Q: The target is a HIT family hydrolase from Bacteria candidate phyla: MPSIFTRIINGEIPCHKVWEDDRFFAFLDIHPIQPGMTIVVPKKEVEHPFDMADDEYCDLMRAAKRLVPAIQKAAGSLRVGLVIEGLEVPHAHVKLIPISKPADLAQTNARDASPDELAAMAEKIRRNL

The starting antibody Fv, numbered sequentially along each chain, is: VH: QVQLVQSGAEVKKPGASVKVSCKASGYTFTTDVIHWVRQAPGQGLEWMGRIGRREGDNKYAPRLQDRVTMTRDTSTSTVYMELSSLRSEDTAVYYCARLDPDYMNGMAYWGQGTTVTVSS VL: DVVMTQSPLSLPVTLGQPASISCKSSQSLVHEYGYRLFNWFQQRPGQSPRRLIYEVSNRDSGVPDRFSGSGSGTDFTLKISRVEAEDVGVYYCMQQYQFPYTFGQGTRLEIK

A model of the two together, with the target as the first chain:
């Protein structure tokens, strides 16, 4: 059974896409820990990033790194944190979270974002790519 | 703005096949999901299936899956829906519809429709 | 298959009056991750369908604010606060929670 992220990639479940190429897909989290929180996934379904072959794992990290300047500029943060924990969805993903202080990474910051907020943020990120 | 332009009306005999095209203009959609929906005269809408973003990722309505094929020609930005073993019940207007590429929400934009008439 | 049942099937309305269309699903429509995969479409006479409402309650671009959608579980509603002449047509609900995707049978809105 395909994961929720595979269904998002295939357009069965809506998302606010920020970037994609032939192997990777990036979209906004709808319950962001901080505005601009971005999920980067391989299109090939694998359960966890640390189970990926080394070269594929490195390519995922490169894809995530390439998005950081655009996310940082769009969100206005001092940094972008990178988190791999993968406890909720069994599809490898990297979370890119705009941060300006350590507490900005706290899971308890997560909130529902309105469709308008997400659309505006996705457009800002895309413009800065 | 994305425009979806479909091929012209067709008249077919029972047992034949029909192939309807759907082409996007002003935008590349080599990776887009395209849905196909049909509407028999005086009837409601029926989802037929969709062509996926990757090869082999197509989904078809179970009651049509033995007769429907959807393909993509990336060089012309065109998607095709082919329905074989036509019956009079297949007389309908056939629509293609695509998702919003930025929001990734299905059936946001619709083609003008293609009338297919199956008559003996 | 998930059956979407609309009521009424025919809806004559006086200009300027409100209208309400119900769509009920044969199964509770709840997504594990909170996605709301339910849409409303309008088909004016002689035209292709047009999406009006996505994700239960969000209006598409260019859709007047007199249109609103609501609902959850098995019960969904499209409301028009003041019907105008251009609202004549057939309205369809659609679910994308389960394969195959299914539409309601349609509600024909007419001006009395």
């Amino acid at each position: 059974m395909p994961s929720i992220f595979t269904r998002i990639i295939n357009g069965e479940i809506p998302c606010h896409k920020v970037w994609e190429d032939d192997r990777f897909f990036a979209f906004l989290d709808i319950h962001p820990i901080q505005p601009g929180m971005t999920i980067v996934v391989p299109k090939k379904e694998v359960e966890h990033p640390f189970d990926m072959a080394d070269d594929e794992y490195c390519d995922l990290m490169r894809a995530a790194k390439r998005l950081v300047p655009a996310i940082q500029k769009a969100a206005g943060s001092l940094r972008v944190g990178l988190v791999i924990e993968g406890l909720e969805v069994p599809h490898a993903h990297v979370k890119l979270i705009p941060i300006s202080k350590p507490a900005d990474l706290a899971q308890t910051n997560a909130r529902d974002a309105s469709p308008d907020e997400l659309a505006a943020m996705a457009e800002k990120i895309r413009r800065n790519l | 703005q994305v425009q979806l332009v479909q091929s012209g009306a067709e008249v077919k005999k029972p047992g034949a096949s029909v192939k309807v095209s759907c082409k996007a203009s002003g935008y590349t959609f080599t990776t887009d999901v395209i849905h196909w929906v049909r509407q028999a005269p005086g009837q409601g809408l029926e989802w037929m299936g969709r062509i996926g973003r990757r090869e082999g990722d197509n989904k078809y309505a179970p009651r049509l899956q033995d007769r429907v094929t959807m393909t993509r020609d990336t060089s012309t930005s065109t998607v095709y829906m082919e329905l074989s073993s036509l019956r009079s019940e297949d007389t309908a207007v056939y629509y293609c519809a695509r998702l919003d590429p930025d929001y990734m929400n299905g059936m946001a934009y619709w083609g003008q429709g293609t009338t297919v008439t199956v008559s003996s | 298959d998930v059956v979407m049942t609309q009521s009424p099937l025919s809806l004559p309305v006086t200009l300027g009056q409100p209208a309400s269309i119900s769509c009920k699903s044969s199964q509770s429509l709840v997504h594990e991750y909170g996605y709301r995969l339910f849409n409303w479409f309008q088909q004016r006479p002689g035209q292709s369908p047009r999406r009006l409402i996505y994700e239960v309650s969000n209006r598409d671009s260019g859709v007047p604010d007199r249109f609103s959608g609501s609902g959850s579980g098995t019960d969904f509603t499209l409301k028009i606060s003041r019907v105008e002449a251009e609202d004549v047509g057939v309205y369809y609900c659609m679910q994308q929670y389960q394969f195959p995707y299914t539409f309601g049978q349609g509600t024909r809105l007419e001006i009395k």

A: All the structures and binding effects here come from computation, not measurement.

Q: What happens to predicted binding when the antibody carries heavy-chain Asp102 to Trp, in CDR-H3?

A: Binding is predicted to improve, and this variant becomes the template. The aspartate forms a salt bridge with target Arg126 but sits near the negative target Glu123. Tryptophan keeps the backbone hydrogen bond to target Lys17 and rests against both Lys17 and Arg126. That broad contact, with relief from charge repulsion, seems to outweigh the lost salt bridge.

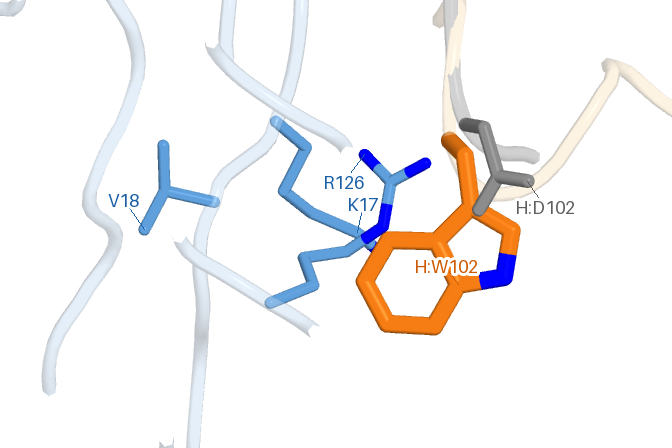
Heavy-chain Asp102 to Trp, with the old side chain gray, the new one orange and target Lys17, Val18 and Arg126 blue. Dashes in these pictures mark polar contacts in a single prediction; the text counts only contacts that most of the models share.

Q: Relative to the template, would heavy-chain Met104 to Glu, in the same loop, be expected to raise or lower binding?

A: Raise it, most likely, so the change is carried forward. Methionine lies against target Cys15, Lys17 and Phe25. Glutamate gives up Phe25, keeps the other contacts and adds a salt bridge to Lys17, which plausibly offsets its closeness to the acidic target Glu20. Heavy-chain Thr31 also gains hydrogen bonds to target Glu20 and Lys43, and heavy-chain Arg50 bonds to the backbone of target Asn10.

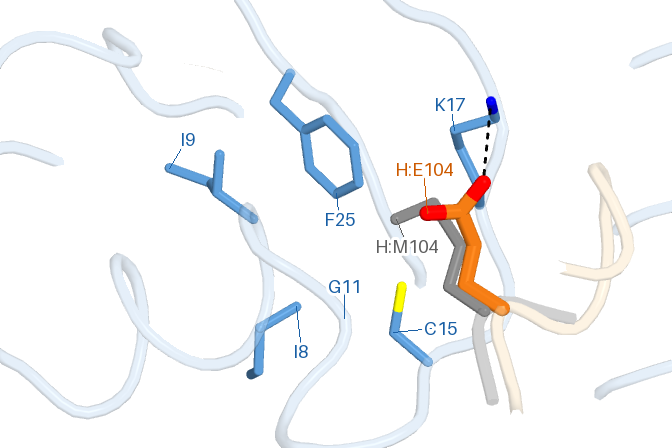
Heavy-chain Met104 to Glu, with target Cys15, Lys17 and Phe25.

Q: Which direction does predicted affinity move with heavy-chain Arg50 to Lys, in CDR-H2?

A: Sharply downward in the prediction, so the template stands. Both side chains form a salt bridge with target Glu12, but lysine loses arginine's packing and hydrogen bond at target Asn10. The backbone of heavy-chain Arg53 also loses its bond to Asn10. Positive charge alone appears insufficient here; arginine's broad, flat tip can engage neighboring partners together.

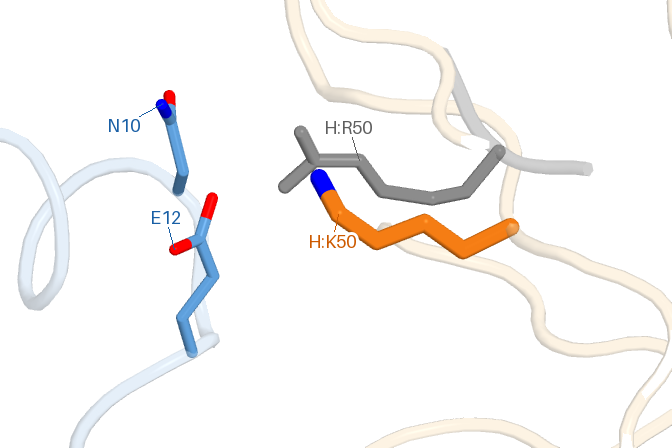
Heavy-chain Arg50 to Lys, beside target Asn10 and Glu12.

Q: Might the variant with heavy-chain Arg50 to Tyr be expected to bind more poorly?

A: Yes, much poorer binding is expected, and arginine stays. Tyrosine meets target Glu12 with a hydrogen bond in place of the salt bridge, and the contacts with target Asn10 disappear. Since lysine loses those too, reaching Asn10 as well as Glu12 is probably what this position contributes.

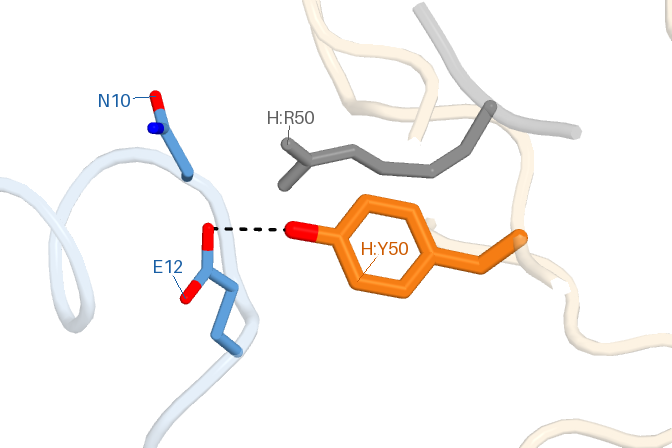
Heavy-chain Arg50 to Tyr, beside target Asn10 and Glu12.

Q: What happens with light-chain Tyr101 to Arg, in CDR-L3?

A: Modelled binding deteriorates a great deal, so the change is dropped. Tyrosine only grazes target Glu12, whereas arginine hydrogen-bonds to its backbone. Light-chain Tyr35 and Glu55 also gain contact with target Ile30 and Pro14, respectively. These added contacts leave the result unexplained.

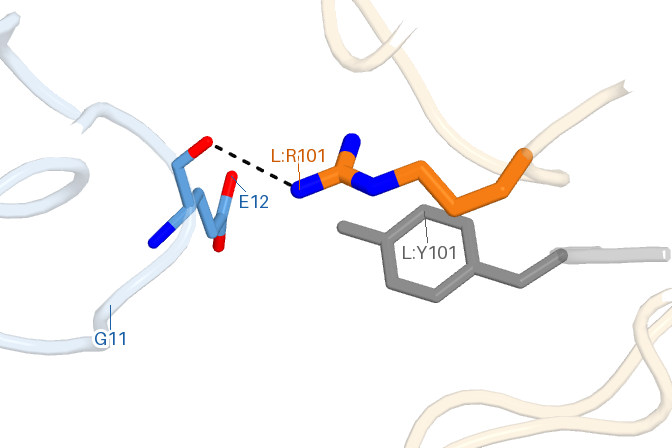
Light-chain Tyr101 to Arg, near target Gly11 and Glu12.

Q: Would heavy-chain Arg53 to Thr, in CDR-H2, be expected to raise or lower binding?

A: Lower it, most likely, and by a wide margin; the template keeps arginine. That side chain forms a salt bridge with target Glu20, hydrogen-bonds to the backbone of target Ile9 and lies along Ile9 and Phe25. Threonine holds no lasting contact, and the antibody adopts a different pose. A short, neutral side chain presumably cannot span that patch.

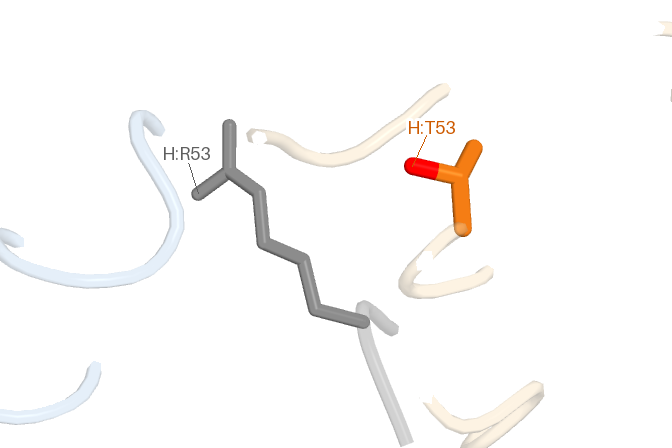
Heavy-chain Arg53 to Thr, with the old binder overlaid on the new pose and no target residue near enough to draw.

Q: Which way does computed affinity go with heavy-chain Gly52 to Glu, next door?

A: Steeply downward, by prediction, so glycine remains. It just brushes target Asn10, and with glutamate the antibody cannot be placed reliably. The loop may lack room for a side chain or need glycine's flexibility, but there are no trustworthy new contacts to settle it.

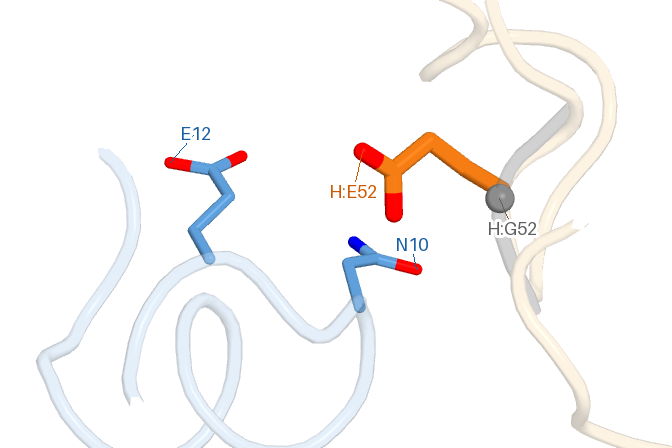
Heavy-chain Gly52 to Glu, overlaid on the earlier design's pose, with target Asn10 and Glu12.

Q: Might heavy-chain Tyr103 to Trp, in CDR-H3, be predicted to weaken binding?

A: Yes, far weaker binding is expected, and the template is unchanged. Tyrosine nestles against target Pro14, Cys15 and His16, while the tryptophan variant has no dependable docking arrangement. The larger ring system may simply not fit this stretch.

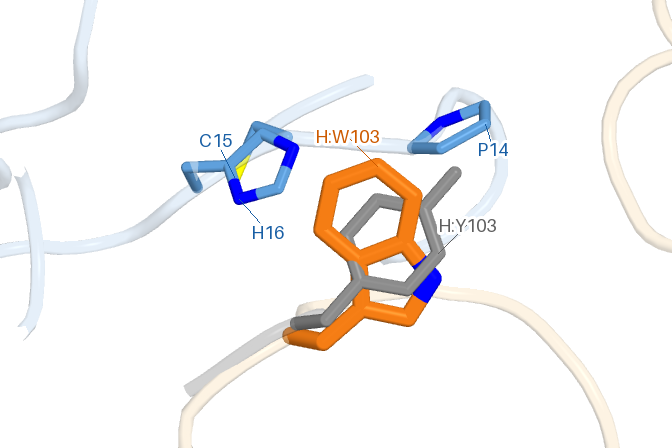
Heavy-chain Tyr103 to Trp, with target Pro14, Cys15 and His16.

Q: What happens in the round with heavy-chain Arg53 to Ser?

A: Binding is predicted to deteriorate severely, so arginine is retained. The modelled placement becomes uncertain. Like threonine, serine lacks the length and charge that seem necessary to link target Ile9, Glu20 and Phe25.

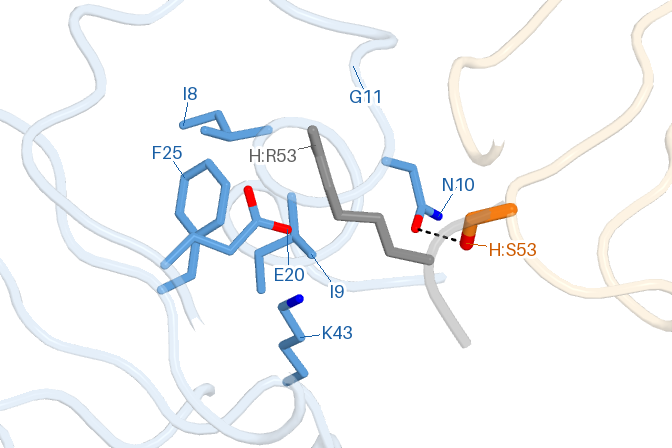
Heavy-chain Arg53 to Ser, with target Ile9, Asn10, Glu20 and Phe25.

Q: Would heavy-chain Arg54 to Val, also in CDR-H2, be expected to raise or lower binding?

A: Raise it, most likely, and valine joins the template. Arginine leans on target Lys43 and hydrogen-bonds to its backbone. Valine instead bonds through its own backbone to target Asn10, while heavy-chain Asp57 loses its packing there. The contacts give no clear reason, though removing a positive charge beside Lys43 may help.

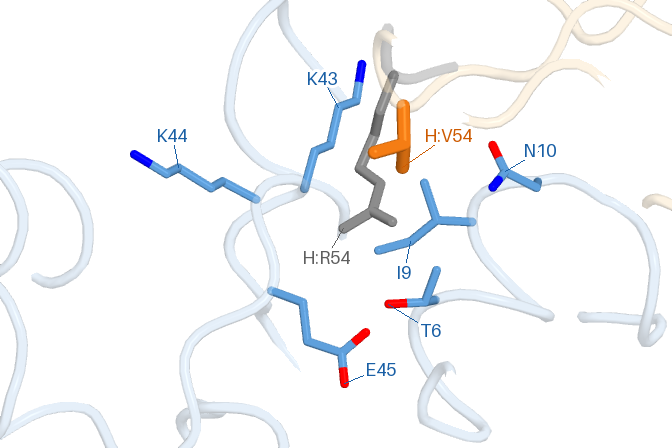
Heavy-chain Arg54 to Val, with target Asn10, Lys43, Lys44 and Glu45.

Q: Which direction does modelled affinity move with heavy-chain Arg53 to Trp?

A: A long way down, according to the prediction, and the change is set aside. No reliable pose emerges. Tryptophan offers bulk but cannot replace the salt bridge to target Glu20. Together with threonine and serine, it suggests that this position needs arginine's combination of reach, charge and hydrogen bonding.

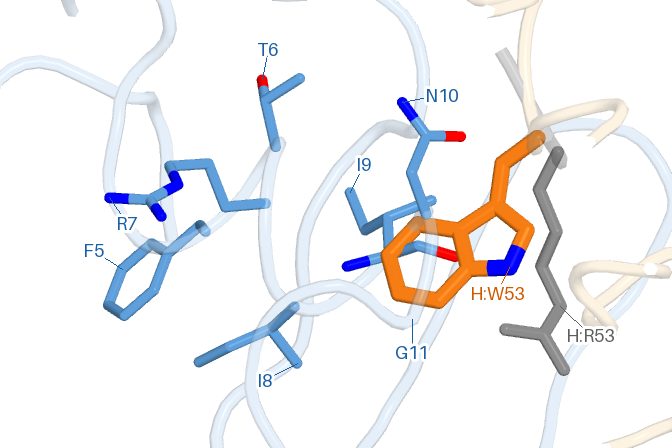
Heavy-chain Arg53 to Trp, overlaid on the earlier design's pose, with target Ile8, Ile9 and Asn10.

Q: Might the variant with heavy-chain Pro101 to Tyr, in CDR-H3, be predicted to bind more poorly?

A: Yes, it is expected to bind far more poorly, so proline stays. Proline only skims target Lys17. Tyrosine contacts target Gly11 and Pro14 and makes a backbone hydrogen bond to Gly11, but the pose shifts and heavy-chain Thr31 loses its bonds to target Glu20 and Lys43. Proline's rigidity may hold the loop in a shape that serves the wider interface.

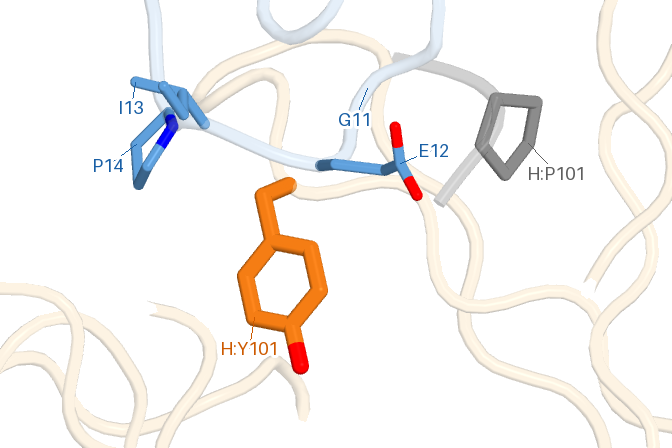
Heavy-chain Pro101 to Tyr, with the old binder overlaid on the new pose, near target Gly11 and Pro14.

Q: What happens when the antibody carries heavy-chain Asp32 to Trp, in CDR-H1?

A: Computed binding deteriorates badly, and the template keeps aspartate. The change removes a negative charge near target Glu20, yet leaves the antibody without a convincing placement. The old contacts do not explain this; tryptophan might crowd the site or disturb the loop.

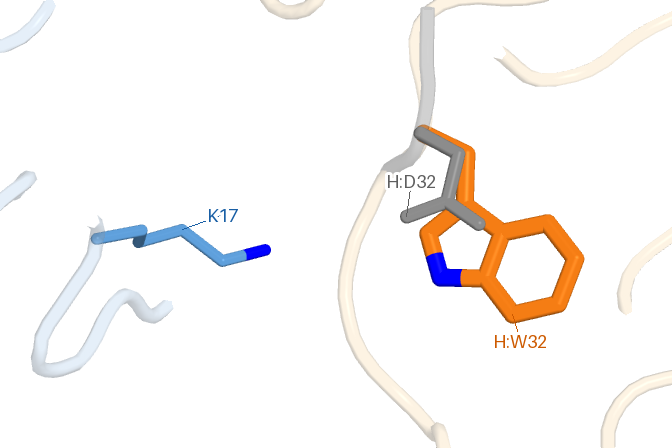
Heavy-chain Asp32 to Trp, overlaid on the earlier design's pose, with target Lys17.

Q: Would heavy-chain Asp57 to Tyr, in CDR-H2, be expected to raise or lower binding?

A: Neither; predicted binding is about the same, so the template stands. Aspartate makes only glancing contact with target Thr6 and Asn10, while tyrosine settles against both and reaches Pro2. Losses elsewhere may cancel that gain: heavy-chain Thr31 drops its bond to target Glu20, heavy-chain Arg50 its packing against Asn10, and light-chain His31 its contact with target Ile13.

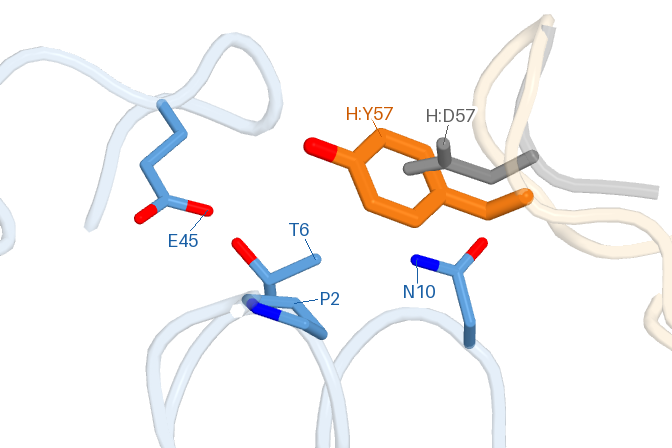
Heavy-chain Asp57 to Tyr, with target Pro2, Thr6 and Asn10.

Q: Which design ranks highest overall?

A: The one combining heavy-chain Asp102 to Trp, Met104 to Glu and Arg54 to Val, which is predicted to bind far better than the start: VH: QVQLVQSGAEVKKPGASVKVSCKASGYTFTTDVIHWVRQAPGQGLEWMGRIGRVEGDNKYAPRLQDRVTMTRDTSTSTVYMELSSLRSEDTAVYYCARLDPWYENGMAYWGQGTTVTVSS VL: DVVMTQSPLSLPVTLGQPASISCKSSQSLVHEYGYRLFNWFQQRPGQSPRRLIYEVSNRDSGVPDRFSGSGSGTDFTLKISRVEAEDVGVYYCMQQYQFPYTFGQGTRLEIK

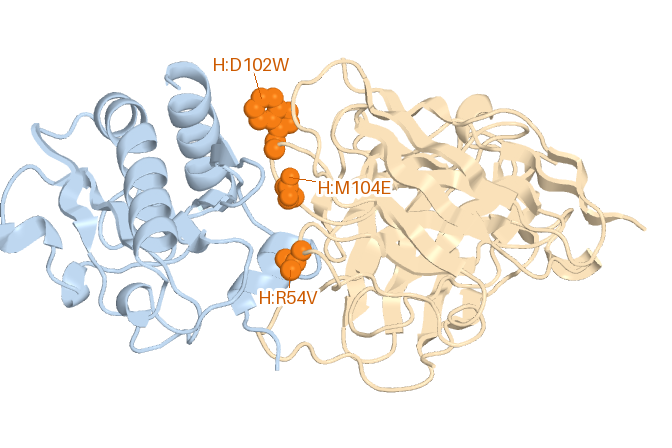
The whole final complex, with the target pale blue, the binder pale orange and heavy-chain Val54, Trp102 and Glu104 as orange spheres.

Q: What does this target want from a binder?

A: The predictions favor arginine at heavy-chain position 50, linking target Asn10 and Glu12, and at 53, spanning target Ile9, Glu20 and Phe25. At heavy-chain 54, they prefer a small, neutral valine to arginine. In CDR-H3 they favor a broad Trp102 ring against target Arg126, Tyr103 along target Pro14 to His16, and an acidic Glu104 paired with target Lys17. Light-chain Tyr33, Tyr35 and Leu37 cover the hydrophobic target patch of Ile4, Ile13 and Pro14, though no round tests them.

They disfavor replacing heavy-chain Arg50 or Arg53, putting glutamate at heavy-chain 52 or arginine at light-chain 101, and adding aromatic bulk at heavy-chain 32, 101 or 103. A residue that hardly meets the target can still matter, and extra contacts do not guarantee better predicted binding.